Designing a minibinder against a GGDEF domain-containing protein

The site on this GGDEF domain-containing protein poses a problem of mixed chemistry. Its helices expose leucines, prolines and aromatic rings beside acidic side chains, while the neighbouring loops add histidine, asparagine and arginine. A binder has to cover the greasy surface without leaving buried polar groups short of partners.

Target sequence: MSDNPEFSHSPDFSHNGIRDDLTHSVAPPLFYLHVDRMIAGCMRNGHPFSLIDFTLPSDGTSQQVLDLAHSISLSMRKEDLCGRLGRYQFNVALGGDIRAGQELCKRVRASLLSEVTTHSAQWEKGESALDLFYRLDQLSEI

Starting binder, 66 residues: MEELFLYYVMKQAKERGIPGEYSELEIEIIKLADDEYIVKYKALNENSGDYVELQYPATKEFVDLL

Folding the sequences together gives this model.
């Protein structure tokens, strides 16, 4: 039962620093820390790394947020990381190139009934985690 | 890491309708019990000149990473 009898309520977005309260996806601060560490590892070993943004429309419901989180969880590998970074926004960190990210997007969209916007950015050697997040942000603004 | 937490504050503030560039990050950790903390993030909104403070519950696991 929703908190609003008219069902016009926006999805809640709160966390405990580790897990998102609604979806149990990784919470933003832990996600950022892990991405920073993953990039440090990829700098040393040369392994490819990508970030993928999944964003629902701003009129999305709590159920659509839950459905997206579930679809991502079913589609990503066990070693990949999914964080809920905003009310309507998820990011996946994966140890792969841009093609691996695009394949993830295809799998997620195939299991969803609702519309989702996706953007992918492959980490480039020498970029910080912050550089990569900003670059992904720029893609999302286009 | 400070830059990344400033970015985090900026994104969270934007979600709350307070967009802008942020600086002067301060993080305060308040222990309530063995596995119960409050983490406060305070930063200056360079565009408005106002300070923004965000706070979230946290576990010991998260606090130990800071």
């Amino acid at each position: 039962m929703s908190d609003n009898p008219e069902f016009s309520h926006s999805p809640d977005f709160s966390h405990n620093g580790i897990r998102d309260d609604l979806t149990h996806s990784v919470a933003p601060p832990l996600f950022y820390l892990h991405v920073d560490r993953m990039i440090a590892g990829c700098m040393r070993n040369g392994h490819p790394f990508s970030l993928i943004d999944f964003t629902l429309p701003s009129d999305g419901t709590s159920q659509q947020v839950l459905d997206l989180a579930h679809s991502i969880s079913l589609s990503m590998r066990k070693e990949d990381l999914c964080g809920r970074l905003g009310r309507y926004q998820f990011n996946v960190a994966l140890g792969g190139d841009i093609r691996a990210g695009q394949e993830l997007c295809k799998r997620v969209r195939a299991s969803l009934l609702s519309e989702v916007t996706t953007h992918s950015a492959q980490w480039e050697k020498g970029e910080s985690a912050l550089d990569l997040f900003y670059r992904l942000d720029q893609l999302s603004e286009i | 890491m400070e830059e990344l937490f400033l970015y985090y504050v900026m994104k969270q503030a934007k979600e709350r309708g307070i967009p802008g560039e942020y600086s002067e990050l301060e993080i305060e950790i308040i222990k309530l019990a063995d596995d119960e903390y409050i983490v406060k993030y305070k930063a200056l909104n360079e565009n408005s000149g106002d300070y923004v403070e965000l706070q979230y519950p946290a576990t010991k696991e998260f606090v130990d990473l800071l």

All structures and outcomes here come from comparing computed predictions, and none is measured.

The starting binder lays its first helix across the target's helices, while its third strand and second helix meet the target loop from His15 to Ile18. Each trial mutates the incumbent, meaning the best design so far.

Trial 1 combines Y7R, Y8W and T59D, and predicted affinity turns out about unchanged. Binder Arg7 forms a salt bridge with target Asp137, where tyrosine made a hydrogen bond. Binder Trp8 still covers target Pro28, Pro29 and Tyr32 but gives up the hydrogen bond to His15, and the binder's loop position 59 stays peripheral. Gains and losses may cancel, and the starting design remains the incumbent.

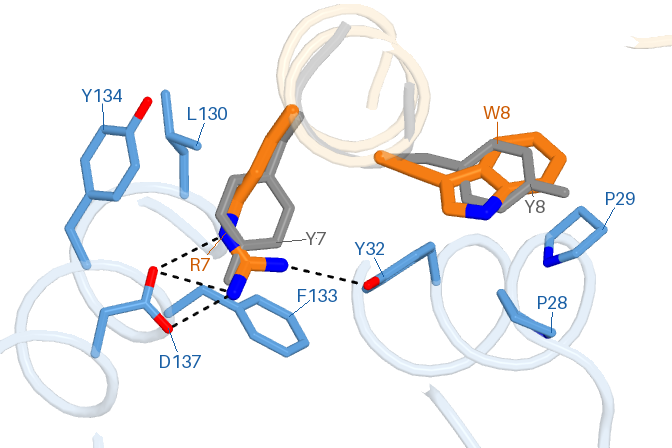
Y7R and Y8W near target Pro28, Pro29, Tyr32 and Asp137, with old side chains gray, new ones orange and target residues blue. Here and below, any dashes link polar atoms that lie close in one sampled model; only those that persist from model to model count as bonds in the text.

In trial 2, modelled binding after E61D is about the same. The shorter acid on the binder's second helix only grazes target Ile18, against which glutamate rested, suggesting that this contact contributes little. The mutation is not kept.

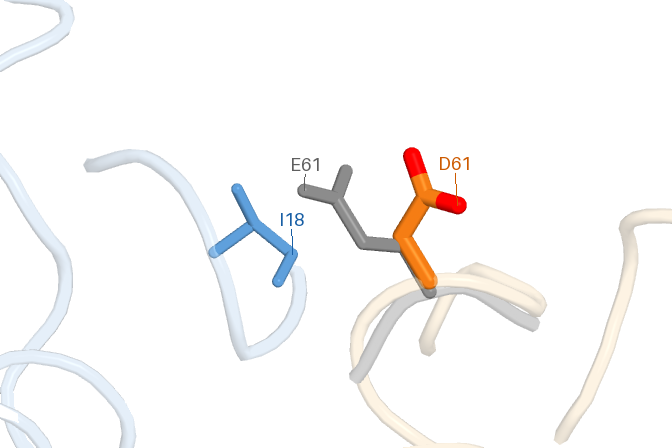
E61D beside target Ile18.

The predicted outcome of R16E, in trial 3, is an improvement. Neither residue at this position in the binder's first helix makes lasting contact with the target, so contacts do not explain the gain. A longer-range charge effect is possible. R16E is carried forward.

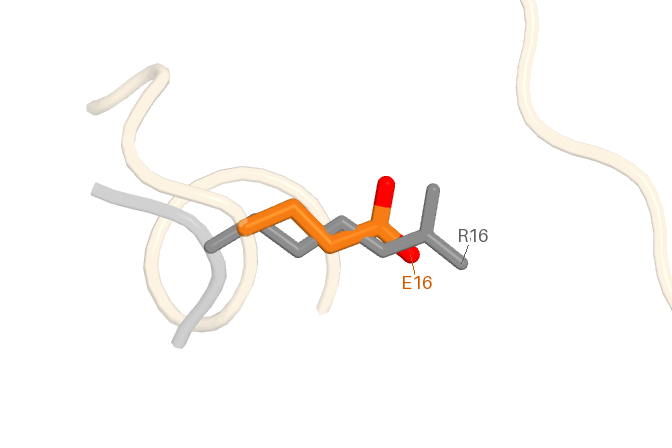
R16E, with no target residue close enough to draw.

When trial 4 introduces Y7R into the incumbent, predicted binding improves. Binder Arg7 gives up tyrosine's contact with target Tyr134 but still lies along Tyr32, Leu130 and Phe133, adding a hydrogen bond to Tyr32 and a salt bridge to Asp137. A long side chain with a positive tip plausibly suits a hydrophobic patch edged by an acid. The mutation is kept, although binder Lys11 loses its own bridge to that aspartate.

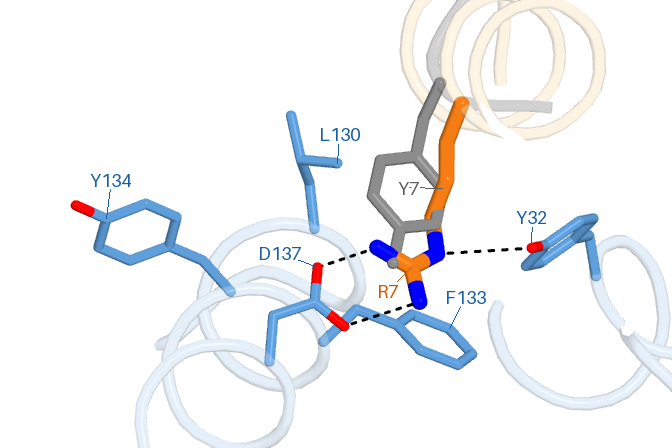
Y7R among target Tyr32, Leu130, Phe133, Tyr134 and Asp137.

Trial 5 makes E2K, R7Y and M10K, and computed affinity turns out far lower. In the binder's first helix, Lys2 has no stable partner, Lys10 only brushes target Tyr134, and Tyr7 resumes its earlier contacts. Binder Tyr8 also stops packing against target His15. The loss cannot be assigned to one mutation from this trial alone.

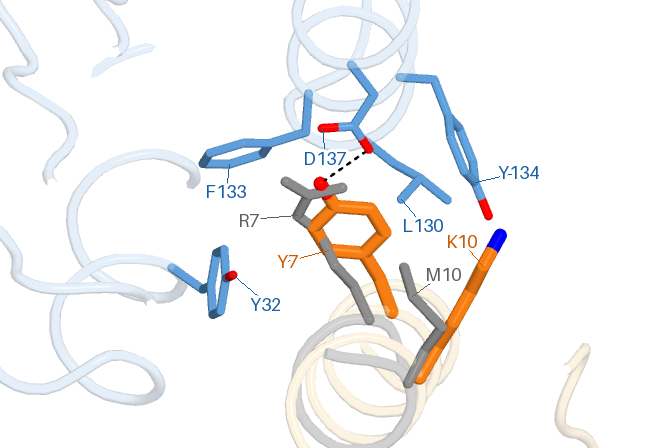
R7Y and M10K near target Tyr32, Tyr134 and Asp137.

Expected binding after R7Y, Q12E and Y56F, in trial 6, is weaker. Binder position 7 trades its salt bridge for a hydrogen bond, and binder Glu12 largely loses the contact that glutamine had with target Phe13. On the binder's third strand, Phe56 keeps tyrosine's neighbours but lacks its hydroxyl. Any of these could contribute, and none is kept.

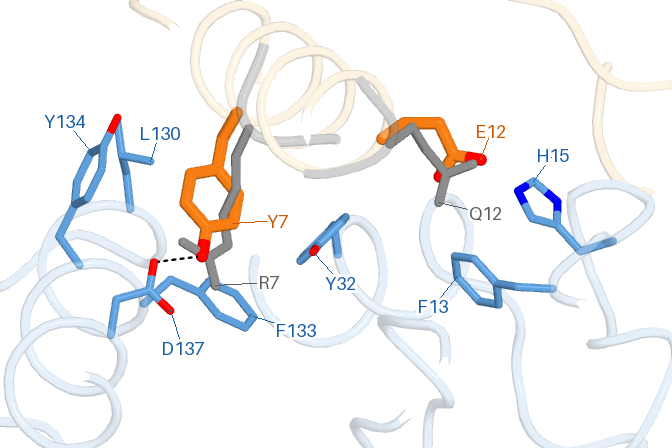
R7Y and Q12E with target Phe13, His15, Tyr32 and Asp137.

Trial 7 tests Y56F alone, and the predicted outcome is a large loss. The ring still meets target His15, Asn16, Gly17 and Pro29, but binder Tyr8 loses its packing against His15 and Pro29. A polar group at binder position 56 may help organise this part of the interface.

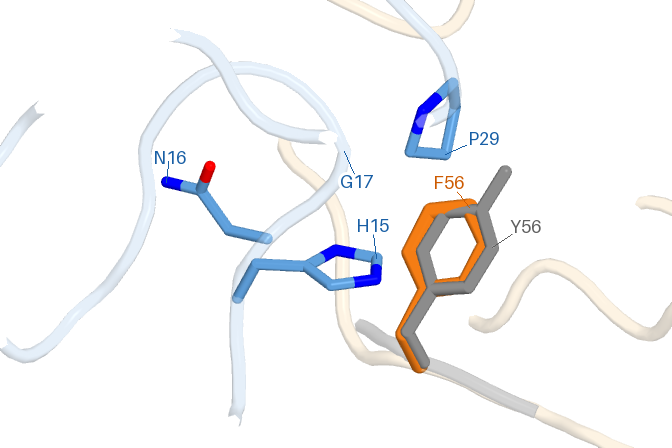
Y56F against target His15, Asn16, Gly17 and Pro29.

When Y8S enters the incumbent in trial 8, modelled binding declines sharply. Binder Tyr8 hydrogen-bonds to target His15 and covers Pro28, Pro29 and Tyr32, whereas the serine variant cannot be placed reliably on the target. Serine is probably too small to replace a ring here, which fits the tolerance of tryptophan in trial 1.

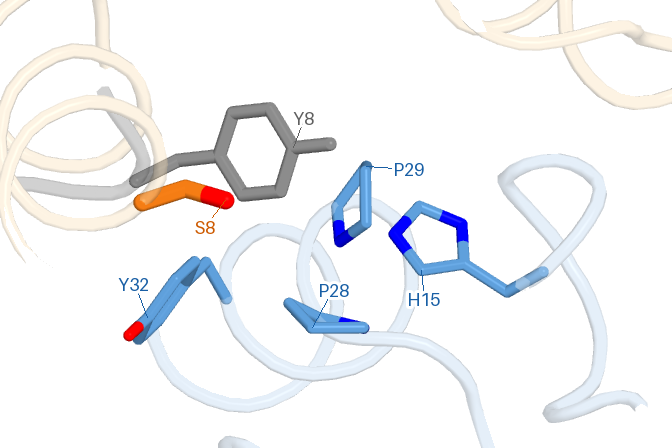
Y8S with target His15, Pro28, Pro29 and Tyr32.

Predicted affinity following F5N, E15R and E61A, in trial 9, turns out far lower. The variant has no dependable bound position, so only the old contacts offer clues. Binder Phe5 covered target Pro29 and Leu33, binder Glu15 paired with target Arg87, and binder Glu61 touched target Ile18. Losing hydrophobic cover and bringing positive charges together are both plausible causes.

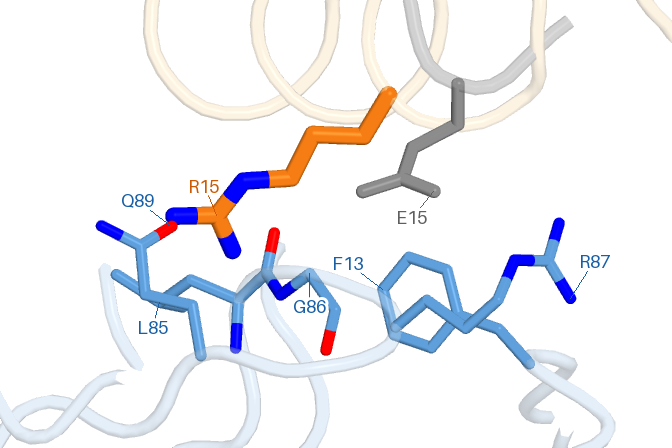
E15R, laid onto the earlier design's pose, near target Phe13, Gly86 and Arg87.

In trial 10, computed binding after M10K alone is much weaker. Neither side chain holds a steady contact with the target, so the cause is unclear, though binder Arg7, Tyr8 and Lys11 lose packing against target Leu130, His15 and Leu85 respectively. This mutation could account for much of the loss in trial 5.

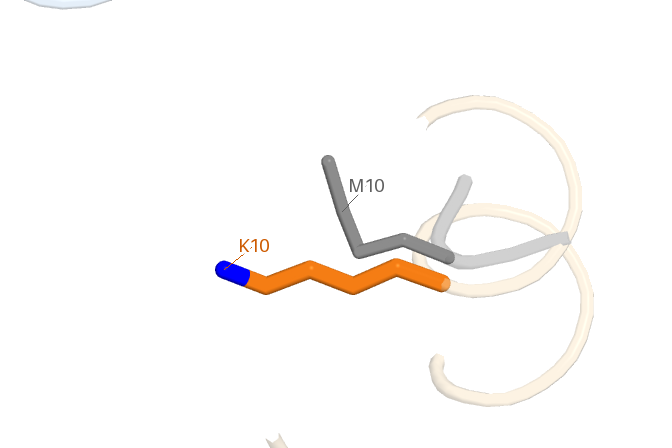
M10K, with no target residue within drawing range.

The modelled outcome of Y56W, in trial 11, is a large loss. Binder Trp56 retains target His15, Asn16 and Pro29 as neighbours but loses Gly17, and binder Tyr8 again loses its packing with His15. Taken with Y56F, this suggests that an aromatic ring is not enough, and that its size and polarity matter.

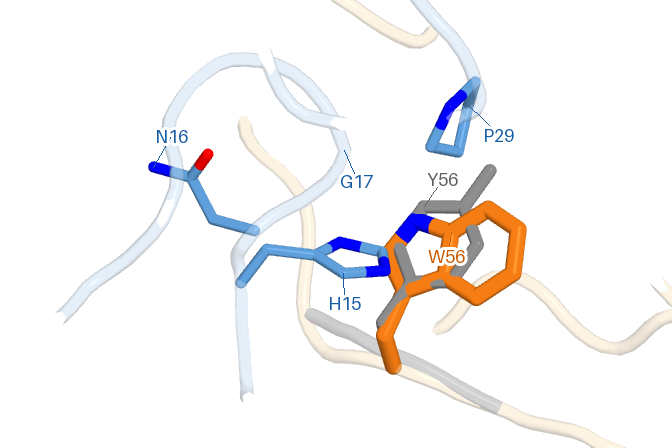
Y56W beside target His15, Asn16, Gly17 and Pro29.

When trial 12 introduces Y41Q, E61Y and L66W, predicted binding declines steeply. Binder Tyr61 reaches target Leu30 as well as Ile18, and the binder's terminal Trp66 settles against target Leu33. However, Gln41 on the binder's second strand loses a glancing contact with target Pro29, and the first helix sheds some packing. The added bulk may unsettle the central contacts, but no mutation is isolated.

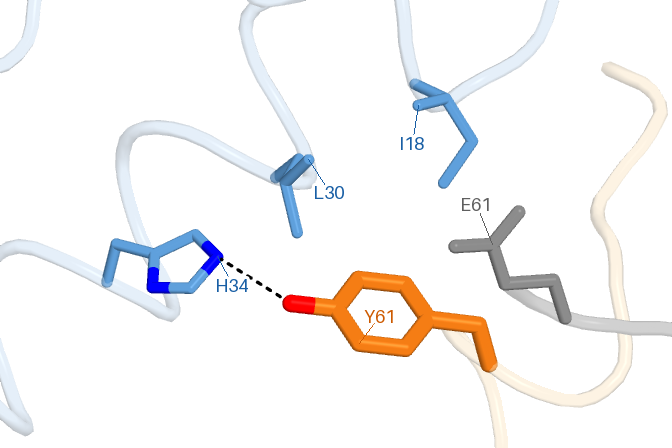
E61Y near target Ile18, Leu30 and His34.

Expected affinity following A33S, in trial 13, turns out essentially unchanged. This position on the binder's first strand engages the target with neither side chain, and the incumbent stands.

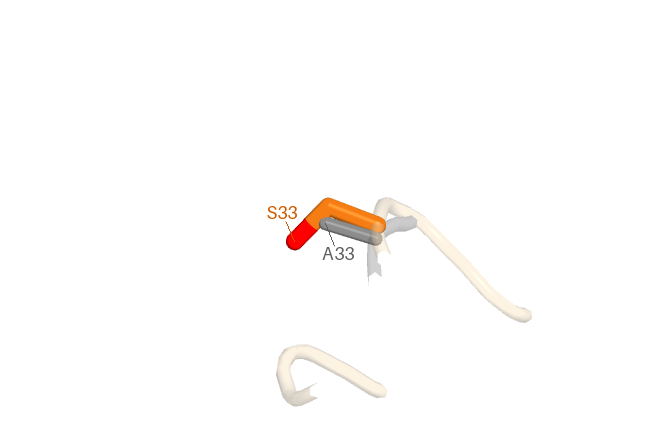
A33S, with no target residue near enough to show.

In trial 14, predicted binding after R7Y, Y56H and T59P is stronger. Binder Pro59 rests on target Asn16 and Ile18, where threonine hardly reached, and may stiffen its own loop. The smaller binder His56 touches only target His15. Binder Tyr7 regains target Tyr134, binder Met10 joins it there, and binder Lys11 recovers its salt bridge to target Asp137. Credit belongs to the combination, and all three mutations are carried forward.

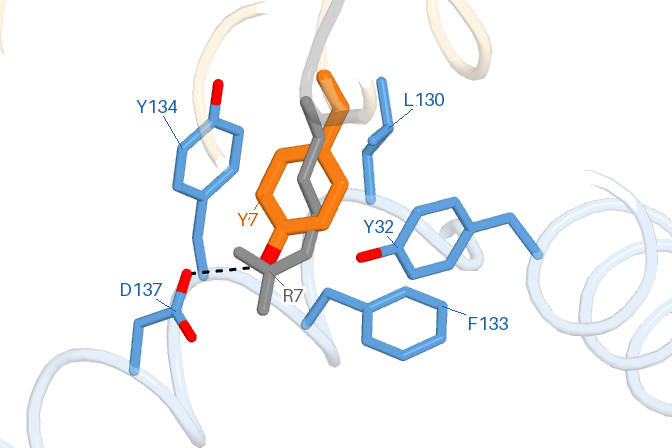
R7Y among target Tyr32, Leu130, Phe133, Tyr134 and Asp137.

The computed outcome of Q12M, in trial 15, is no appreciable change. Methionine lies against target Phe13 as glutamine does, so this contact seems not to need an amide. The binder keeps Gln12.

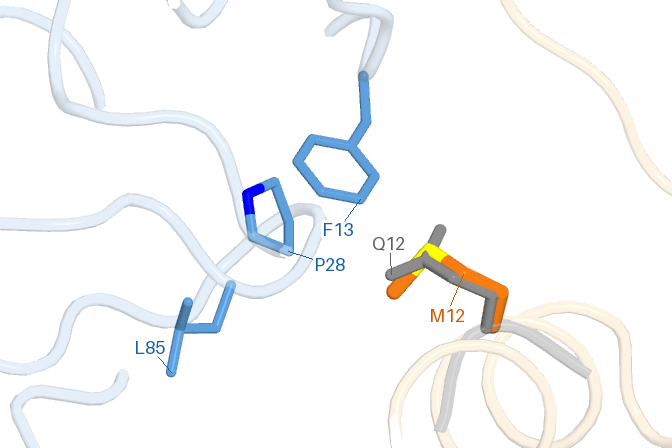
Q12M near target Phe13, Pro28 and Leu85.

When E15V is introduced in trial 16, modelled binding holds steady. Binder Val15 exchanges glutamate's contacts with target Gly86 and Arg87, including a backbone hydrogen bond, for packing on Phe13. The hydrophobic contact may offset the polar loss, and the incumbent keeps Glu15.

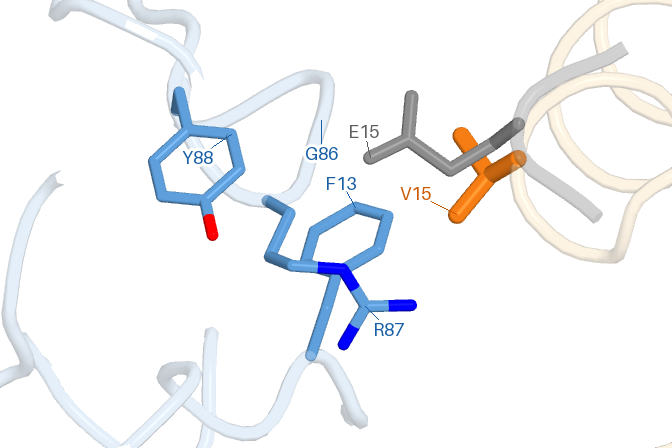
E15V with target Phe13, Gly86, Arg87 and Tyr88.

Trial 17 makes L4F, Y7Q and M10L, and predicted affinity turns out far lower. Binder Phe4 adds contact with target Tyr32 and Ala129, but binder Gln7 loses target Phe133, Tyr134 and Asp137, and binder Leu10 no longer reaches Tyr134. Uncovering this aromatic patch is a likely cost, though the three effects cannot be separated.

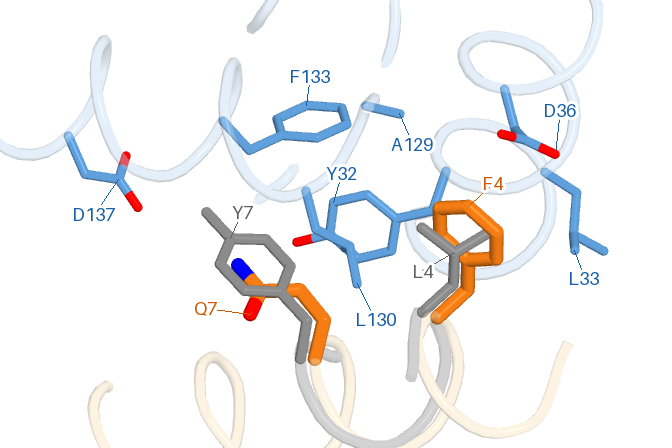
L4F and Y7Q near target Tyr32, Leu33, Leu130, Phe133 and Asp137.

In trial 18, expected binding after M10D, H56R and L65M is much weaker. Binder Asp10 loses target Tyr134, binder Arg56 stays against target His15, and position 65 on the binder's second helix moves from target Leu33 to Leu30. The bridge from binder Lys14 to target Glu141 also goes. A charge at binder position 10 is a suspect, given M10K, but is not isolated here.

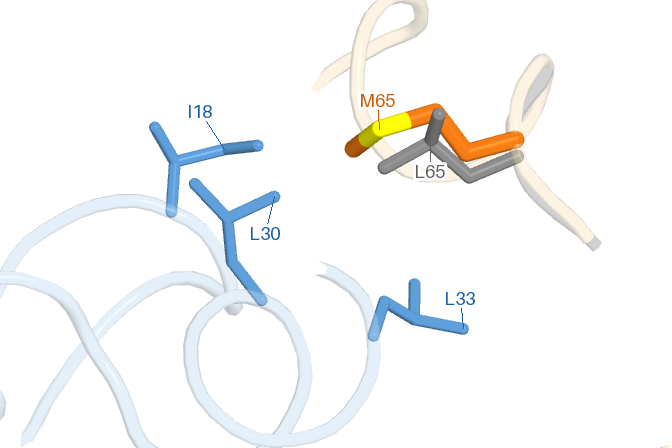
L65M near target Ile18, Leu30 and Leu33.

The best design is that of trial 14, which is predicted to bind far better than the start. It carries R16E, Y56H and T59P, with position 7 back at its original tyrosine.

Final sequence: MEELFLYYVMKQAKEEGIPGEYSELEIEIIKLADDEYIVKYKALNENSGDYVELQHPAPKEFVDLL

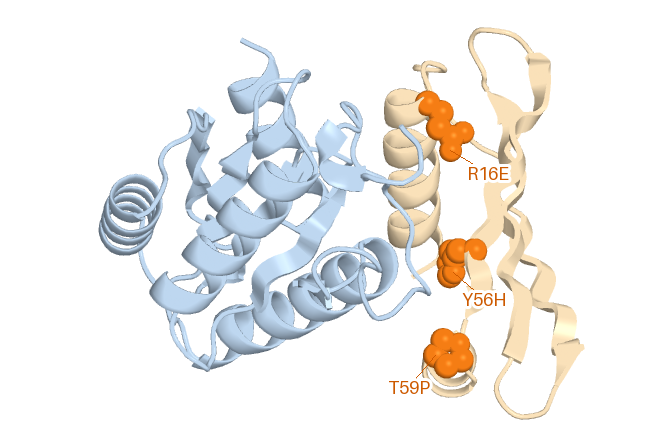
The final complex, with the target pale blue, the binder pale orange and side chains that differ from the start as orange spheres.

The predictions favor a binder whose first helix carries the interface. Binder position 8 needs a ring over target Pro28, Pro29 and Tyr32, and its packing against His15 disappears in many of the poorer variants. Binder position 7 suits tyrosine or arginine, either of which spans target Leu130 and Phe133 to reach Asp137. In the best model, binder Leu4 and Phe5 cover target Leu33, while binder Lys11 and Lys14 pair with target Asp137 and Glu141.

Elsewhere on the binder, the predictions favor methionine at 10, glutamate over arginine at 16, and a modest polar ring at 56, either tyrosine or histidine together with Pro59 and Tyr7. Positions 12, 15 and 61 allow some variation. The predictions argue against serine at 8, lysine at 10, and phenylalanine or tryptophan at 56. With less certainty, because these came in combinations, they also disfavor asparagine at 5, glutamine at 7, aspartate at 10 and a positive charge facing target Arg87.